# Editing a Minibinder Against a Bifunctional Nuclease Family Protein

A phenylalanine near the end of the target's chain sits among acidic residues, with several binder side chains gathered around its ring. The target is a bifunctional nuclease family protein from Propionibacteriaceae, and the binder is a 70-residue helical miniprotein. Every structure here, and every gain, loss or tie, is a computational estimate rather than a measurement.

Target: MIQLLFGDVRVTDHAVSPVLVLKELDGERQLAIWISAAAGAAILSALEPESVDYPSTHDLLVEALASQGALIERLNITSAADGIFHAELSINGMTVTCRASDGVALALRCGAPMFVADEVMADAGVTQAQLAAGDEWPESTADEVEQFRAFLANVNADDFDERS

Starting binder: NRRRERIVELLLQGLRALLRRGDEDSLELARVTVEVLRRIAEKNPAFREYLEEAEREFREAAEAYEARRQ

Predicted complex (target, then binder):
Amino acid sequence: MIQLLFGDVRVTDHAVSPVLVLKELDGERQLAIWISAAAGAAILSALEPESVDYPSTHDLLVEALASQGALIERLNITSAADGIFHAELSINGMTVTCRASDGVALALRCGAPMFVADEVMADAGVTQAQLAAGDEWPESTADEVEQFRAFLANVNADDFDERS
Amino acid sequence: NRRRERIVELLLQGLRALLRRGDEDSLELARVTVEVLRRIAEKNPAFREYLEEAEREFREAAEAYEARRQ
């Protein structure tokens, strides 16, 4: 297992969907993971808490686990195929399957360490230079437009009120 | 406000990707995206510049699309 740090969430010239970048702790490799815009927002909100009056679903889940004495111990990215990354959370010694984006959103909120299987990094890892050049950006999926439509339907302008 | 700004940036970048696709369905979704940005700017004037940029880009793309149909 290779430890990862959060890098960025950004939109490229290549697709509608944003990309989650996770960086190798002790190396130059990174993972570029296509995520929904909603997932990107959830991850970004973990980095800049507050200004919202009630918890998001991810915040609520962390609070609910804590109320039961449960701790998210780590995130593991265990496999990848065709741009889909499979992940699991370790919670009080038990594993729970999750989307990579949900796992990252939760791990960042809890300060839980994030890891990737060596095989996944070997197969899917890219360097910063490759990301900057655009040579290793994954192709967008056929359903990314529909994912963006779903994200739009759930954006609430009241969450942006300057007095909140 | 950085979280809100990052989300608005995601909306604007998604809009731009839709405009580059340029087909009718993508342009309709781009129009919906501009409307969402308009409602955000009504709630928070700090995002007005993002709305203005989105409106300009959408208008230019919509005009180009109509020109191709004539």

## 1. Positions 6 and 21

What would you expect from applying R6E and R21N to the starting binder, our first running best? Expect weaker binding, likely.

Both arginines sit in helix 1, touching the target's Leu44 and Val145 respectively. The mutant cannot be placed reliably. Removing positive charges may hurt against this acidic target, but either edit could be responsible.

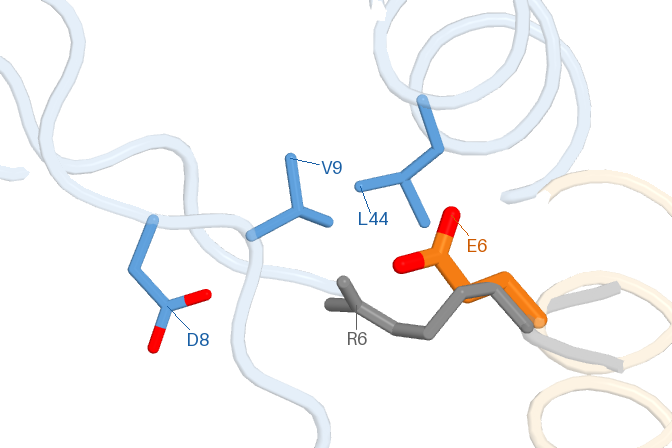
R6E near target Asp8, Val9 and Leu44, with the old side chain gray, the new one orange and target residues blue. Each close-up shows one of several predicted models, with close polar atoms joined by dashes; only those that persist from model to model count as bonds in the text.

## 2. Position 11

Is binding preserved in the L11F mutant? Preserved and improved, by prediction.

In helix 1, leucine meets the target's Phe151, while phenylalanine also reaches Leu152 and Val155. The ring probably covers this hydrophobic patch more fully. L11F enters the running best.

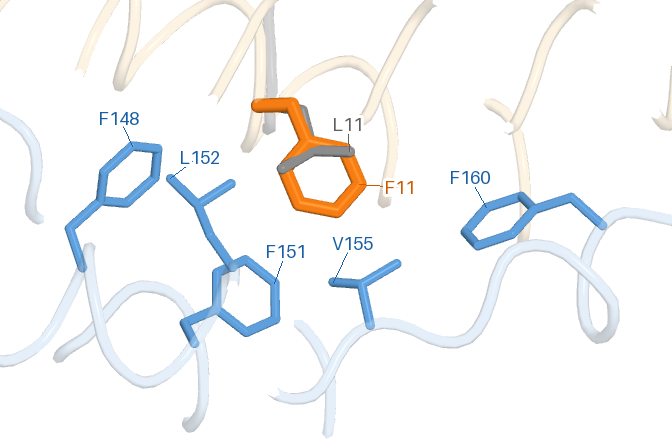
L11F beside target Phe151, Leu152 and Val155.

## 3. Position 33

Is T33L a gain or a loss? Seemingly a loss in predicted binding.

Threonine and leucine both reach from helix 2 to the target's Phe148 and Leu152, so the extra bulk finds no new partner. Binder Leu10 also loses target Ala41, perhaps reflecting a shifted fit. Thr33 stays.

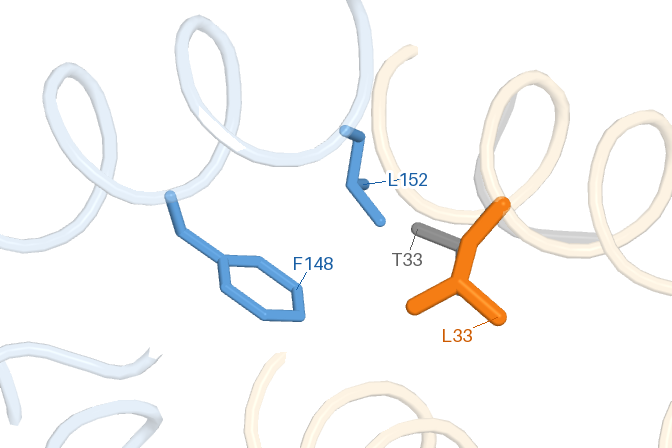
T33L beside target Phe148 and Leu152.

## 4. Position 4

How would R4Q change engagement with the target? It leaves modelled engagement about the same.

Glutamine keeps this helix 1 position against the target's Phe160 and hydrogen-bonded to the Asp159 backbone. It gives up arginine's salt bridge to target Glu50 and bond to the Asp161 backbone, which appear dispensable. Arg4 stays.

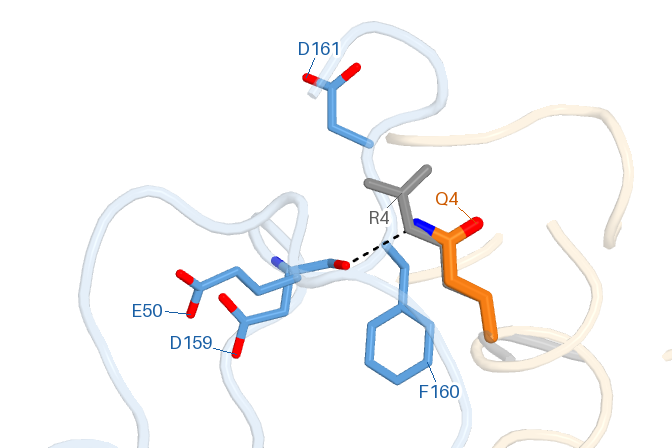
R4Q among target Glu50, Asp159, Phe160 and Asp161.

## 5. Positions 3 and 17

What would you expect from R3Y with A17G, both in helix 1? Expect much stronger predicted binding.

Tyrosine keeps the target's Ser45 and Glu48 and adds Leu44, Ser51 and Val52, giving up arginine's Glu50 salt bridge and Glu48 backbone bond. Gly17 only grazes target Ala15 and Val16, where alanine rested. Broader ring contact or extra clearance could help, and we cannot divide the credit. Both edits are carried forward.

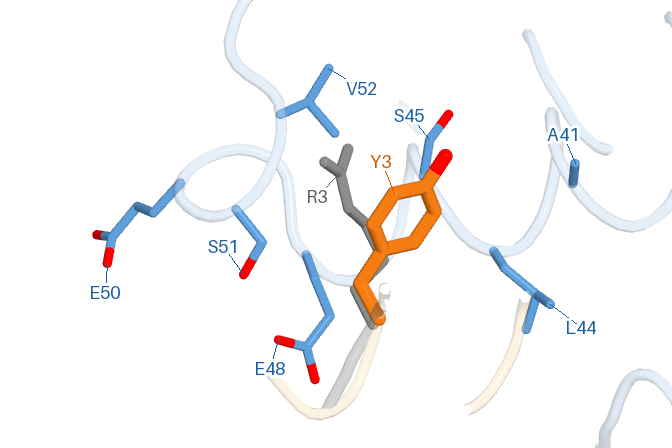
R3Y near target Leu44, Ser45, Glu48 and Val52.

## 6. Positions 6 and 40

Does binding survive R6D with I40L? No, it is predicted to fall sharply.

In the running best, Arg6 forms a salt bridge with target Asp8, bonds to the Val9 backbone and leans on Leu44. Aspartate merely brushes Leu44 and may repel Asp8. In helix 2, leucine keeps isoleucine's target partners, Ala157 and Phe160. Suspicion falls on R6D, though it is not isolated, and neither edit stays.

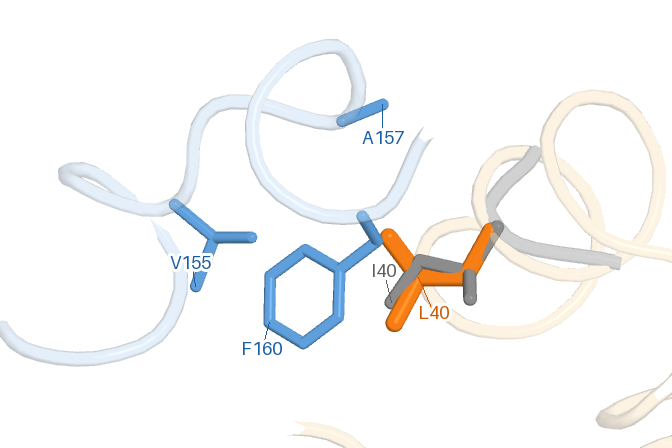
I40L beside target Ala157 and Phe160.

## 7. Positions 7 and 14

Would you call I7A with G14R a gain or a loss? Seemingly a large loss, as computed.

Both lie in helix 1, where Ile7 touches the target's Ala41 and Phe160 and Gly14 skims Val16 and Phe148. No trustworthy complex emerges. Alanine may leave a cavity, or arginine may crowd a nonpolar space. We drop both.

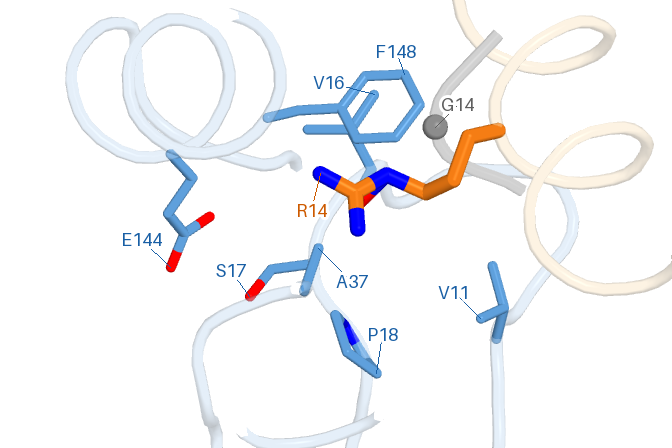
G14R near target Val16, Pro18 and Phe148.

## 8. Positions 13 and 33

How would Q13E with T33V affect engagement? It greatly weakens predicted engagement, leaving the binder's placement uncertain.

Gln13, in helix 1, hydrogen-bonds to the target backbone at Thr12, Ala15 and Ser17. Glutamate cannot donate such bonds and may bring an unwelcome charge. Valine, meanwhile, removes the hydroxyl from Thr33, beside target Phe148 and Leu152. Either could matter, and both are discarded.

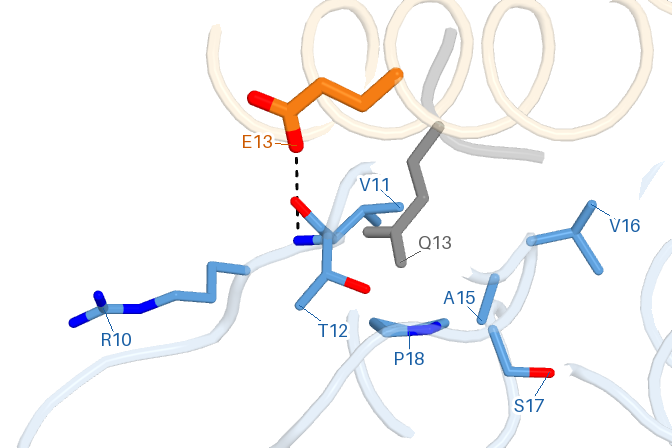
Q13E near target Thr12, Ala15 and Ser17.

## 9. Position 10

What should we expect from L10M? Expect far weaker binding in the model.

Methionine keeps leucine's helix 1 contacts with the target's Pro18, Ala41 and Phe151, adding Val11 and Ala37. Yet binder Gln13 loses its hold on target Ala15, Ser17 and Pro18. The longer chain may disturb its neighbors, so more contacts need not mean a better fit. Leu10 stays.

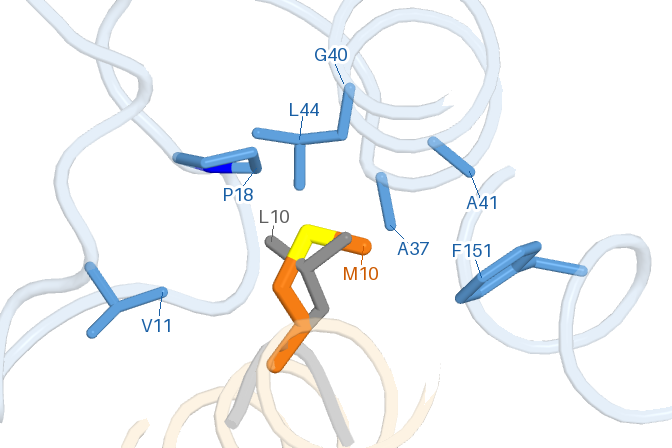
L10M among target Val11, Pro18, Ala37, Ala41 and Phe151.

## 10. Positions 11 and 13

Is binding preserved with F11I and Q13G? The prediction has it preserved and improved.

Isoleucine retains the target's Phe151, Leu152 and Val155 but loses Phe148. Glycine surrenders glutamine's backbone bonds and only skirts that target loop, while binder Leu10 gains target Leu44. Smaller side chains may let helix 1 settle better, though neither edit is isolated. Both join the running best.

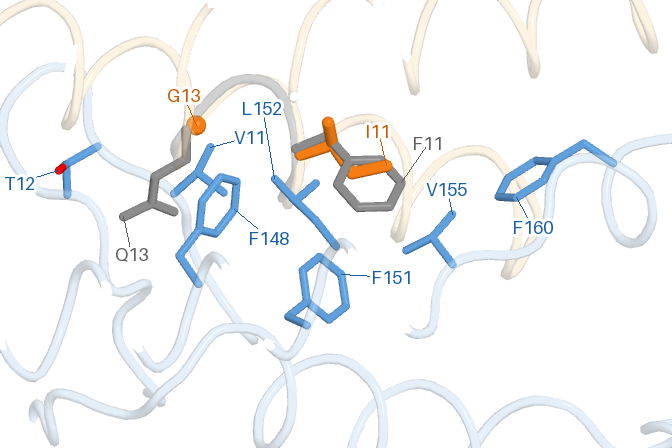
Q13G and F11I near target Val11, Thr12, Phe151, Leu152 and Val155.

## 11. Positions 3 and 9

Is Y3F with E9M a gain or a loss? Seemingly neither, a computed wash.

Phenylalanine keeps tyrosine's target contacts at Leu44, Ser45 and Glu48 and adds Ser51, suggesting that the hydroxyl is optional. Further along helix 1, methionine hardly reaches target Val11, much like the glutamate it replaces. The running best stands.

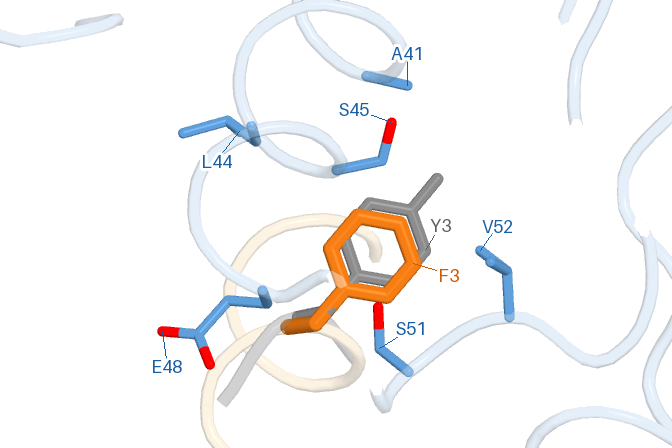
Y3F beside target Leu44, Ser45, Glu48 and Ser51.

## 12. Position 16

How would R16H alter engagement? It leaves predicted engagement essentially unchanged.

Histidine rests against the target's Asp13, which arginine now only brushes. This helix 1 position probably lies too near the interface's edge to matter much, and Arg16 remains.

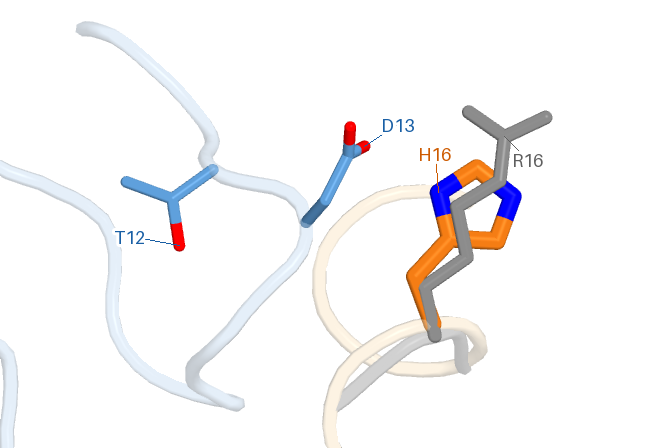
R16H near target Thr12 and Asp13.

## 13. Positions 11 and 15

What would you expect of I11Y with L15M? Expect weaker modelled binding.

Tyrosine meets the same target residues as isoleucine, Phe151, Leu152 and Val155, and position 15 still scarcely reaches Phe148. Elsewhere, binder Leu10 loses target Leu44 and binder Ile40 loses target Ala157. Since phenylalanine suited position 11 earlier, the hydroxyl may be unwelcome, but L15M could contribute. Neither is kept.

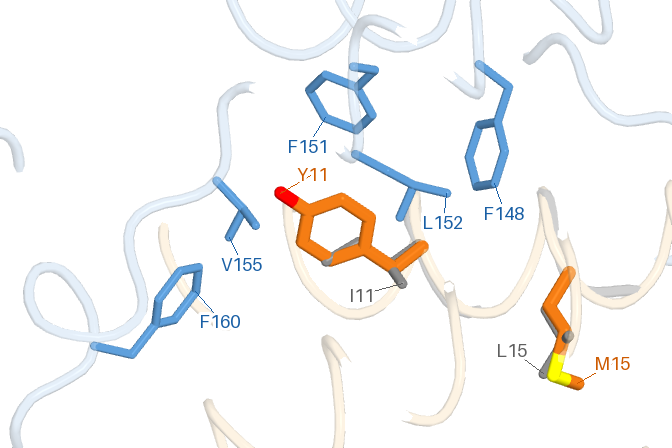
I11Y and L15M near target Phe148, Phe151, Leu152 and Val155.

## 14. Positions 10 and 18

Does the L10K, L18H mutant preserve binding? No, predicted binding drops steeply, and no dependable pose remains.

In helix 1, Leu10 nestles among the target's Pro18, Ala41, Leu44 and Phe151, and Leu18 against Val16, Val145 and Phe148. Burying charged or polar groups on these greasy surfaces is probably costly. Both leucines stay.

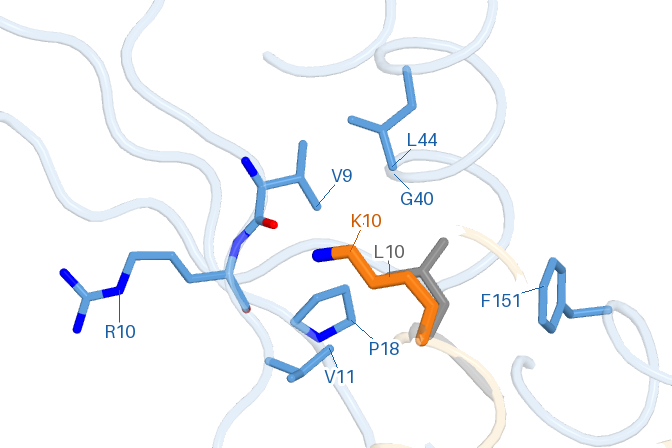
L10K near target Pro18, Leu44 and Phe151, with the mutant laid onto the earlier design's pose.

## 15. Positions 15 and 21

Is L15Y with R21Q a gain or a loss, in your view? Seemingly neither, by prediction.

Tyrosine, like leucine, only grazes the target's Phe148. Glutamine loses target Val145 but keeps arginine's hydrogen bond to the Ser140 backbone, which needs no charge. The running best is unchanged.

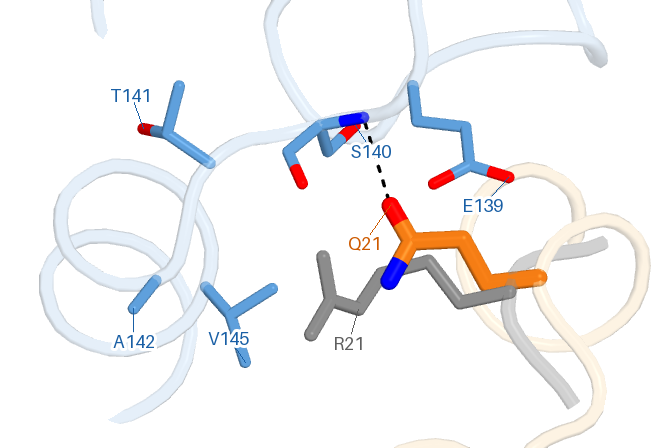
R21Q near target Ser140 and Val145.

## 16. Position 13

How would G13A change engagement? Computed engagement stays roughly level.

The added methyl turns a glancing approach to the target's Val11 into a real contact, while binder Leu10 loses target Leu44. These changes may offset each other. Gly13 stays.

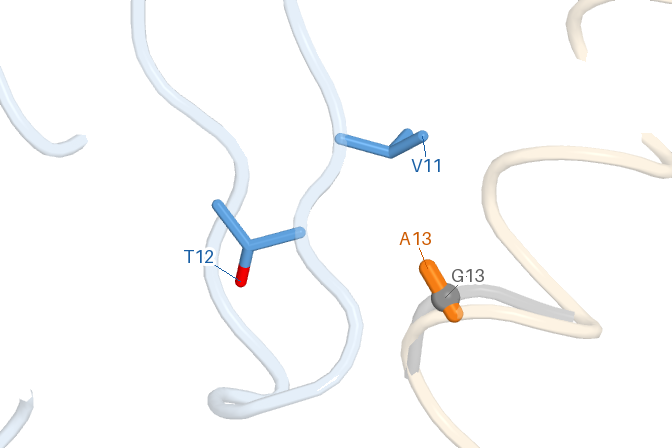
G13A beside target Val11 and Thr12.

## 17. Positions 4 and 26

What would you expect from R4I with S26M? Expect roughly unchanged predicted binding.

Isoleucine keeps the target's Phe160 but loses arginine's hydrogen bonds to Asp159 and Ser164. In helix 2, methionine reaches target Val145, where serine had no steady partner, while binder Arg21 loses that contact. Neither edit is adopted.

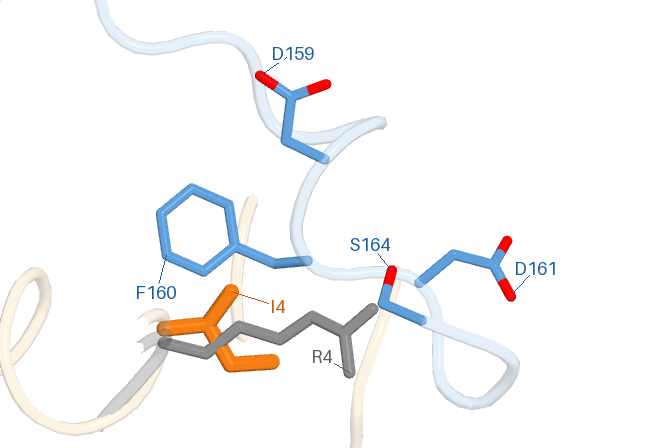
R4I near target Asp159, Phe160 and Ser164.

## What the target wants

The overall best is the trial 10 mutant, which differs from the start by R3Y, L11I, Q13G and A17G. It is predicted to bind far better, with a confidently modelled interface.

Final binder: NRYRERIVELILGGLRGLLRRGDEDSLELARVTVEVLRRIAEKNPAFREYLEEAEREFREAAEAYEARRQ

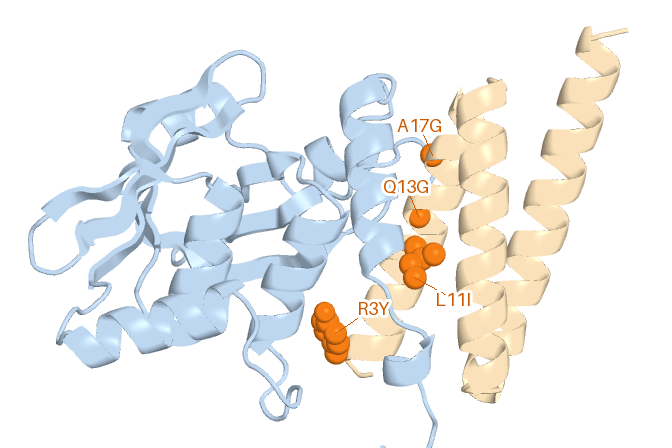
The final complex, with the target pale blue, the binder pale orange and side chains that differ from the start as orange spheres.

The predictions favor a largely hydrophobic interface. Binder Ile7, Val8, Ile40 and Phe47 surround target Phe160, while binder Leu10, Leu18 and isoleucine or phenylalanine at 11 cover the surface around target Pro18, Phe148, Phe151 and Leu152. Threonine is preferred to leucine at binder position 33.

Around that core, they favor an aromatic ring at binder position 3, arginine at 6 facing target Asp8, and small residues at 13 and 17, though much of this evidence comes from paired edits. Binder positions 4, 9, 15, 16 and 26 look tolerant, and 21 accepts glutamine.

They disfavor methionine at 10 and, less certainly, acids at 6 or 13, polar groups at 10, 11 or 18, and shrinking position 7 while enlarging 14.